Engineer: The binder covers a surface of helices, strands and loops, where aromatic and aliphatic side chains lie among charged ones. The target is a DNA polymerase beta domain protein region from Bacteroidota.

Target sequence: MTRQAFIQAVKQVIQQIDPQAEVWLFGSQARGDARPDSDWDFLMLTDMPVDRRFKYAVWDRLNDLELDAERVISTRIHNKTQWHQLAVTDLYQTVQQEGKRL

Starting minibinder: SKLVKQKQAKIDRIKARLKDLLKQRKEAKDAGDTKKAAIVRANVLDTREELYDAKEELDIVKQKEAERANQ

Predicted starting complex, target first:
Amino acid sequence: MTRQAFIQAVKQVIQQIDPQAEVWLFGSQARGDARPDSDWDFLMLTDMPVDRRFKYAVWDRLNDLELDAERVISTRIHNKTQWHQLAVTDLYQTVQQEGKRL
Amino acid sequence: SKLVKQKQAKIDRIKARLKDLLKQRKEAKDAGDTKKAAIVRANVLDTREELYDAKEELDIVKQKEAERANQ
């Protein structure tokens, strides 16, 4: 599976859960300095309630894609309204500096 | 810092376990062992929660260290 096909597959799985979700790629795969064993860091921003059950549902849906692509997906999940309140966090600054909205 | 390195080491260990679990799940699925595949799937989800929490811990440590450096 090519890089672009994989990225689009991840976006599609996430947007099947929430068609209005923002999906971002960040981390080493976005910077271009990933090692062969690096995970794939994605951020999902959603208006749906983000609780433990929701996070498990997202991770479970992505798990089959991880198996097929033999790539480790790490998905951070935050509410859209609350995301800007995290502006002081390392995660927010990393996504702002290197993130690619998909 | 020492604390950032400790948190990163924890994250790296959890990632290694996750990669091993994903390999185990693929092997069980390919062998048609649906019982083992389901057990490993549950372990993958729990390990993902561990990884998520460990990454948030690292974010908090980095934020606190950045705040101290600005004082």

Analyst: The binder's first helix lies by the target's Asp39, Leu67 and Val72, and its second runs past the target's Tyr56 and Trp59 toward Arg76 and Asp90. All structures and binding effects here are computed, not measured.

Engineer: The first trial changes the binder's leucine 22 to isoleucine, leucine 45 to arginine and arginine 48 to phenylalanine. Would that be preferred over the start?

Analyst: No, the start is predicted to bind better and remains the baseline. Arg45 pairs with the target's Asp60 but gives up leucine's packing against Tyr56 and Trp59. Phe48 loses a salt bridge to target Glu66 and a hydrogen bond to the Ile73 backbone, while Ile22 leaves target Val72 for Leu67 and Glu70. The whole binder shifts, and no single substitution can be blamed.

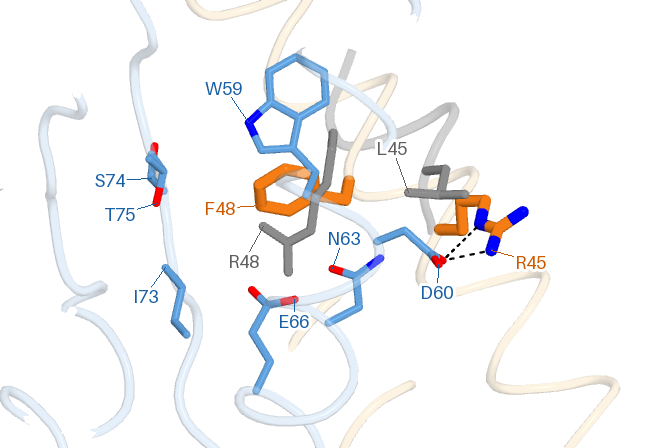
Arginine 48 to phenylalanine and leucine 45 to arginine, with old side chains gray, new ones orange, and target residues including Trp59, Asp60 and Glu66 blue. The close-ups each come from a single predicted structure, whose polar contacts are dashed; the discussion ignores those that don't recur across predictions.

Engineer: After aspartate 59 to asparagine, in the second helix, does the binder attach better?

Analyst: No, it is expected to attach less well. Asp59 forms a salt bridge with the target's Arg76, which neutral asparagine cannot. That apparently outweighs any relief from repulsion by target Asp90, even though the binder's Glu56 takes up the pairing.

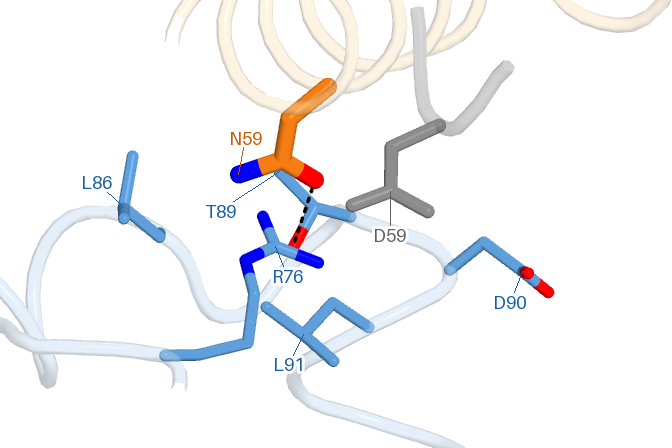
Aspartate 59 to asparagine, with target Arg76, Asp90 and Leu91.

Engineer: Is binding enhanced by tyrosine 52 to glutamate?

Analyst: Yes, predicted binding is enhanced, and Glu52 joins the baseline. It gives up tyrosine's contact with the target's Arg76 and hydrogen bond to the Ile77 backbone, but still rests against target Lys55 and Trp59. Its new salt bridge to that lysine probably explains the gain.

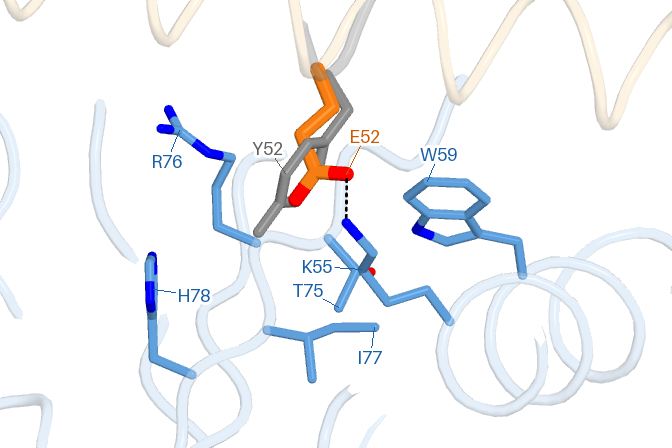
Tyrosine 52 to glutamate, with target Lys55, Trp59, Arg76 and Ile77.

Engineer: Would alanine 66 to arginine, near the end of the second helix, be preferred over the baseline?

Analyst: Yes, it is modelled as binding better and is kept. Alanine makes no lasting contact, whereas arginine reaches the target's Asp90 for a salt bridge and donates hydrogen bonds to Gln93 and the Val88 backbone. This seems to more than repay the salt bridge to Asp90 that the binder's Lys62 loses.

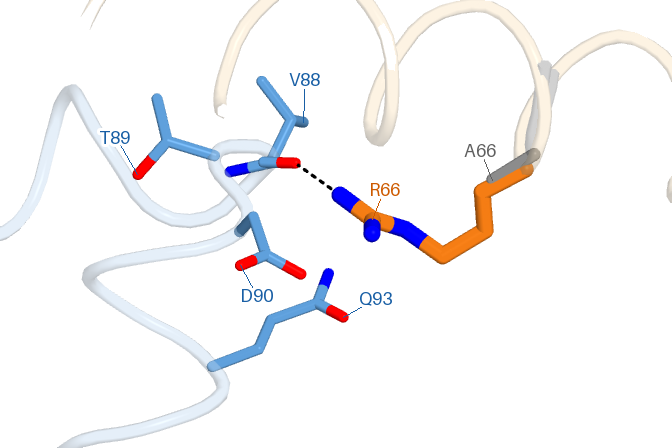
Alanine 66 to arginine, with target Val88, Asp90 and Gln93.

Engineer: Does the binder attach better after leucine 45 to glycine?

Analyst: No, the prediction is weaker attachment. Leucine nestles against the target's Tyr56, Trp59 and Asp60, while glycine only grazes Tyr56. Lost packing is the likely cause, and glycine may also loosen the helix.

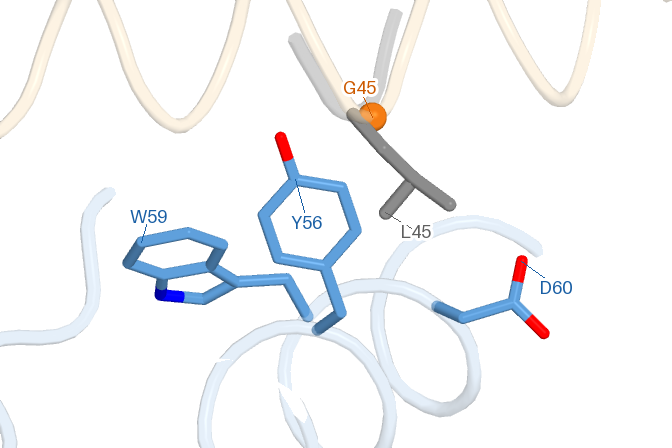
Leucine 45 to glycine, with target Tyr56, Trp59 and Asp60.

Engineer: Does glutamate 49 to tyrosine, one turn along, enhance binding?

Analyst: Yes, computed binding improves, so Tyr49 is carried forward. Both residues lie against the target's Arg52, Tyr56 and Trp59, but tyrosine drops the salt bridge to Arg52 and the hydrogen bond to Tyr56. A ring may suit these neighbours, though contacts also move elsewhere, with the binder's Arg25 switching from target Asp64 to Glu66. The benefit could depend on that setting.

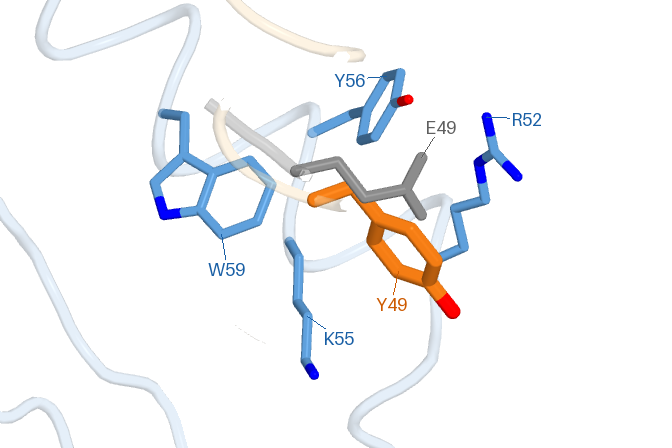
Glutamate 49 to tyrosine, with target Arg52, Tyr56 and Trp59.

Engineer: Would arginine 48 to histidine be preferred?

Analyst: No, neither version is predicted to bind better, so the baseline stands. Histidine stays against the target's Trp59, replaces the Glu66 salt bridge with a hydrogen bond, and lets go of the Ile73 backbone. Gains elsewhere, such as the binder's Lys15 pairing with target Asp39, may compensate.

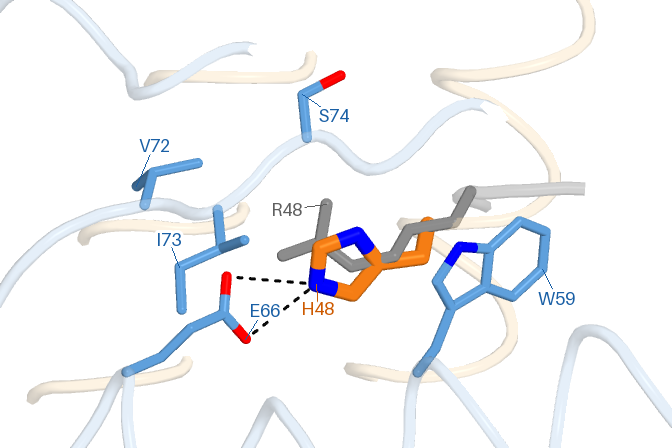
Arginine 48 to histidine, with target Trp59, Glu66 and Ile73.

Engineer: Suppose lysine 19 to arginine and arginine 25 to glutamine, both in the first helix, accompany arginine 48 to histidine. Does the binder attach better?

Analyst: Yes, it is expected to, and all three enter the baseline. Arg19, like the lysine, only skims the target. Gln25 keeps the hydrogen bond to target Asn63 and contact with Leu67 but releases Glu66, with which the binder's His48 again forms a hydrogen bond. Since histidine alone makes little difference, the gain seems to need at least one other substitution, but the contacts do not show which.

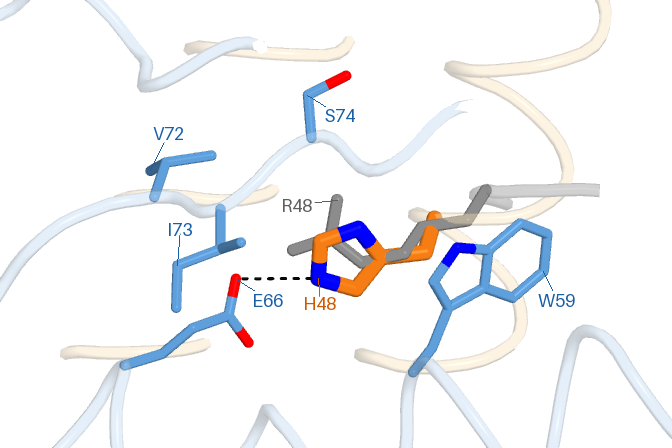
Arginine 48 to histidine within the combined trial, with target Trp59, Glu66 and Val72.

Engineer: Is binding enhanced by glutamine 63 to methionine?

Analyst: No, predicted binding is essentially unaltered, and glutamine stays. Either side chain leans on the target's Val88, so the greasier one finds nothing new.

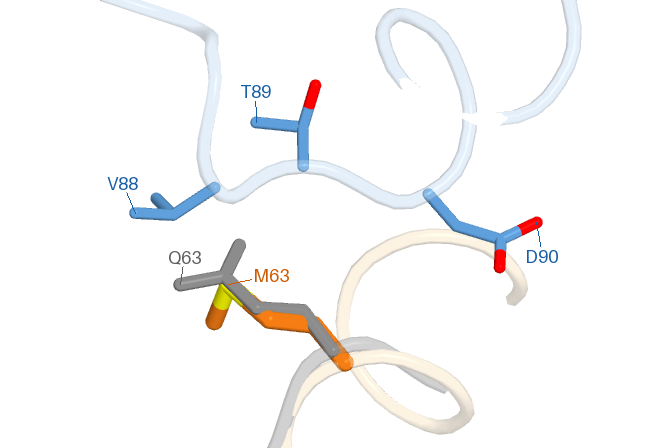
Glutamine 63 to methionine, with target Val88, Thr89 and Asp90.

Engineer: Would aspartate 46 to glutamate engage the target better?

Analyst: No, the two are modelled as about equal, and aspartate stays. The longer side chain retains the hydrogen bond to target Tyr56 and adds a salt bridge to Arg52. Such a pair may barely repay the cost of shedding water and fixing flexible side chains.

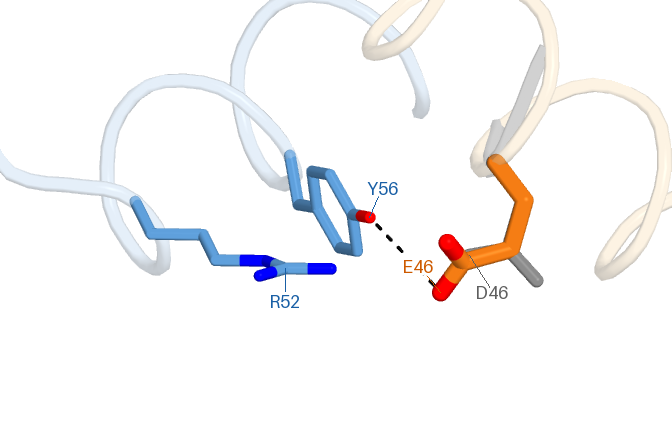
Aspartate 46 to glutamate, with target Arg52 and Tyr56.

Engineer: After arginine 19 to methionine, is attachment better?

Analyst: No, it is computed to be about as before, so arginine remains. Methionine settles against the target's Val72, where arginine only brushes that residue and Asp37. This position appears tolerant.

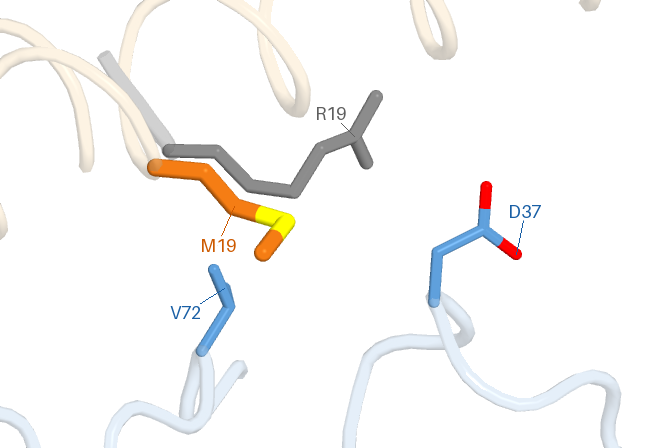
Arginine 19 to methionine, with target Asp37 and Val72.

Engineer: Is binding enhanced by returning tyrosine 49 to glutamate?

Analyst: No, the prediction is essentially unchanged, and tyrosine stays. Glutamate recovers the salt bridge to target Arg52 and the hydrogen bond to Tyr56, with the same packing partners. Tyrosine's earlier advantage thus seems to depend on the rest of the binder, which has since changed.

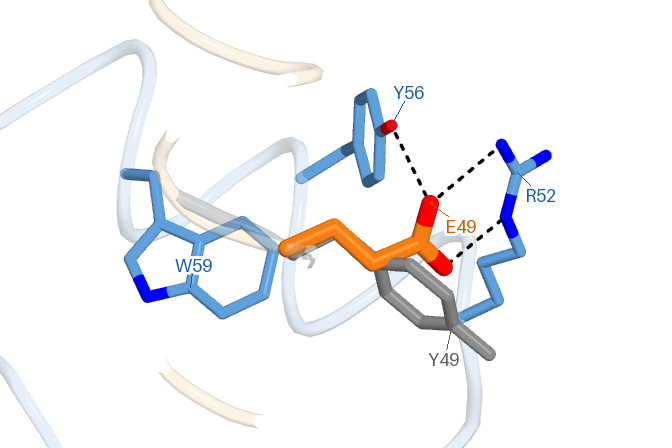
Tyrosine 49 to glutamate, with target Arg52, Tyr56 and Trp59.

Engineer: Would glutamine 25 to arginine, glutamate 56 to aspartate and glutamine 63 to alanine together be preferred?

Analyst: No, the baseline is predicted to bind better. Arg25 adds a salt bridge to target Asp64, and Asp56 makes one to target Arg76, which glutamate scarcely reaches. However, Ala63 largely withdraws from target Val88, and the binder's Arg41 loses hydrogen bonds to target Asn63 and the Asp60 backbone. Those losses may dominate, though this trial cannot separate the substitutions.

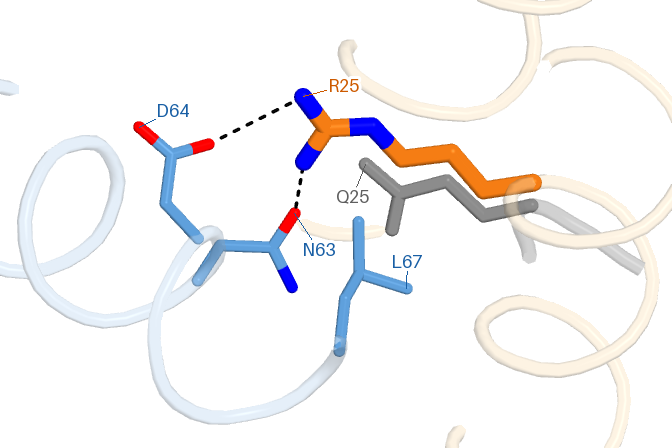
Glutamine 25 to arginine, with target Asn63, Asp64 and Leu67.

Engineer: Does the binder attach better with leucine 45 to phenylalanine?

Analyst: No, it is expected to attach less well. The ring keeps leucine's partners and also reaches the target's Asn63, but the binder's Arg41 again loses those hydrogen bonds. The extra bulk may displace that neighbour.

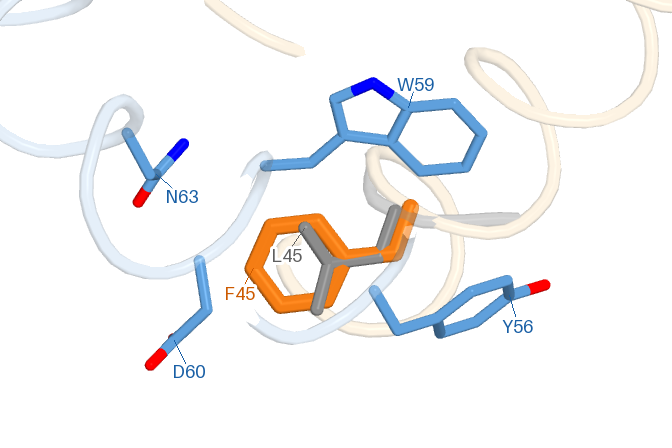
Leucine 45 to phenylalanine, with target Tyr56, Trp59, Asp60 and Asn63.

Engineer: Is binding enhanced by glutamine 25 to tyrosine?

Analyst: No, predicted binding is greatly diminished. Tyrosine still meets the target's Leu67 but lacks the hydrogen bond to Asn63 that both glutamine and arginine make. The binder's Arg41 also loses its side-chain bond to that asparagine, gaining one through its backbone. Disrupting this polar network plausibly hurts, though it may not explain so large a drop.

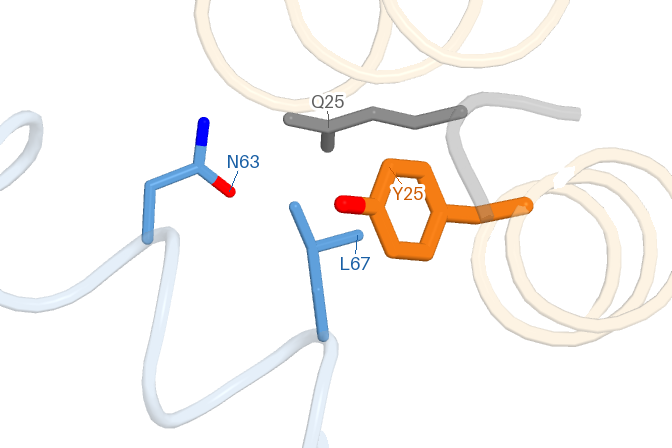
Glutamine 25 to tyrosine, with target Asn63 and Leu67.

Engineer: Would glutamate 67 to isoleucine be preferred?

Analyst: No, neither is modelled as binding better, so glutamate stays. It has no stable partner on the target, and isoleucine only grazes Val88 there, probably too lightly to matter.

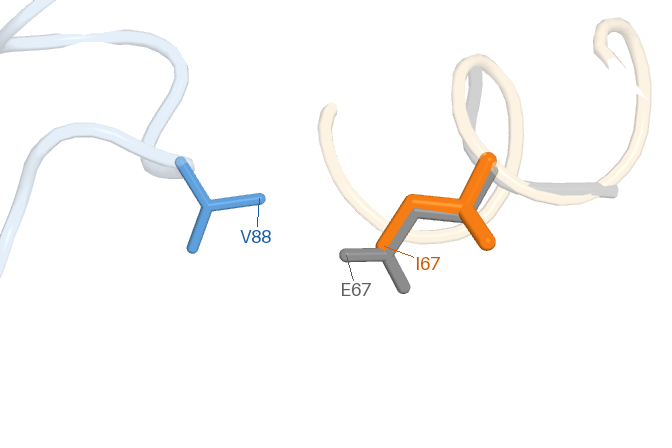
Glutamate 67 to isoleucine, with target Val88.

Engineer: After glutamine 63 to alanine alone, does the binder attach better?

Analyst: No, predicted attachment is about as before, and the baseline holds. Most contact with target Val88 disappears at little apparent cost. That suggests the earlier combined setback involves the binder's Arg25, Asp56 or an interplay among the substitutions.

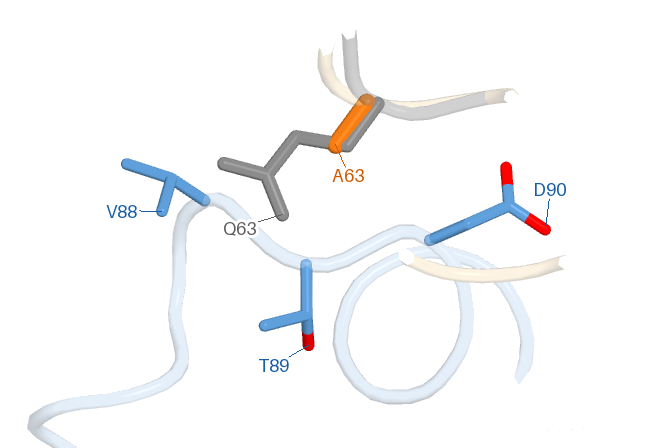
Glutamine 63 to alanine, with target Val88, Thr89 and Asp90.

Engineer: Which design is best overall?

Analyst: The one carrying Arg19, Gln25, His48, Tyr49, Glu52 and Arg66, which is predicted to bind far better than the start, with a confidently modelled interface.

Final sequence: SKLVKQKQAKIDRIKARLRDLLKQQKEAKDAGDTKKAAIVRANVLDTHYELEDAKEELDIVKQKERERANQ

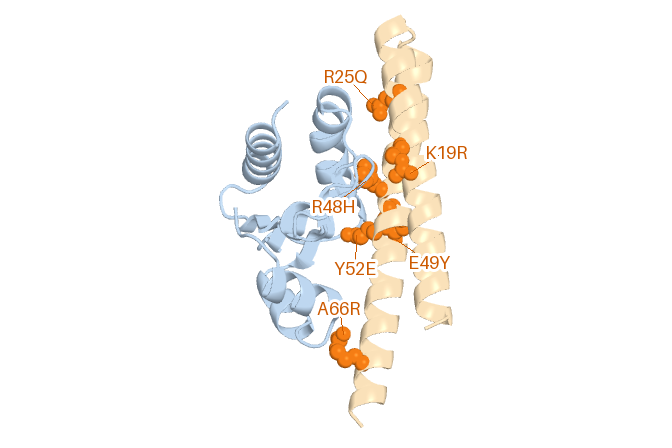
The final complex, with the target pale blue, the binder pale orange, and side chains that differ from the start as orange spheres.

Engineer: So what does this target want from a binder?

Analyst: The predictions favor a medium-sized hydrophobic residue, Leu45, against the target's Tyr56 and Trp59, with complementary charges farther along the helix: Glu52 for target Lys55, Asp59 for target Arg76, and Arg66 for target Asp90. They also favor hydrogen bonds from the binder's Gln25 and Arg41 to target Asn63.

Binder position 48 accepts histidine or arginine beside target Glu66, position 49 accepts tyrosine or glutamate in the final setting, and positions 19, 46, 63 and 67 tolerate the single substitutions tried. The predictions argue against glycine or phenylalanine at 45, tyrosine at 25, neutral asparagine at 59, and new salt bridges that come at the expense of existing packing and hydrogen bonds.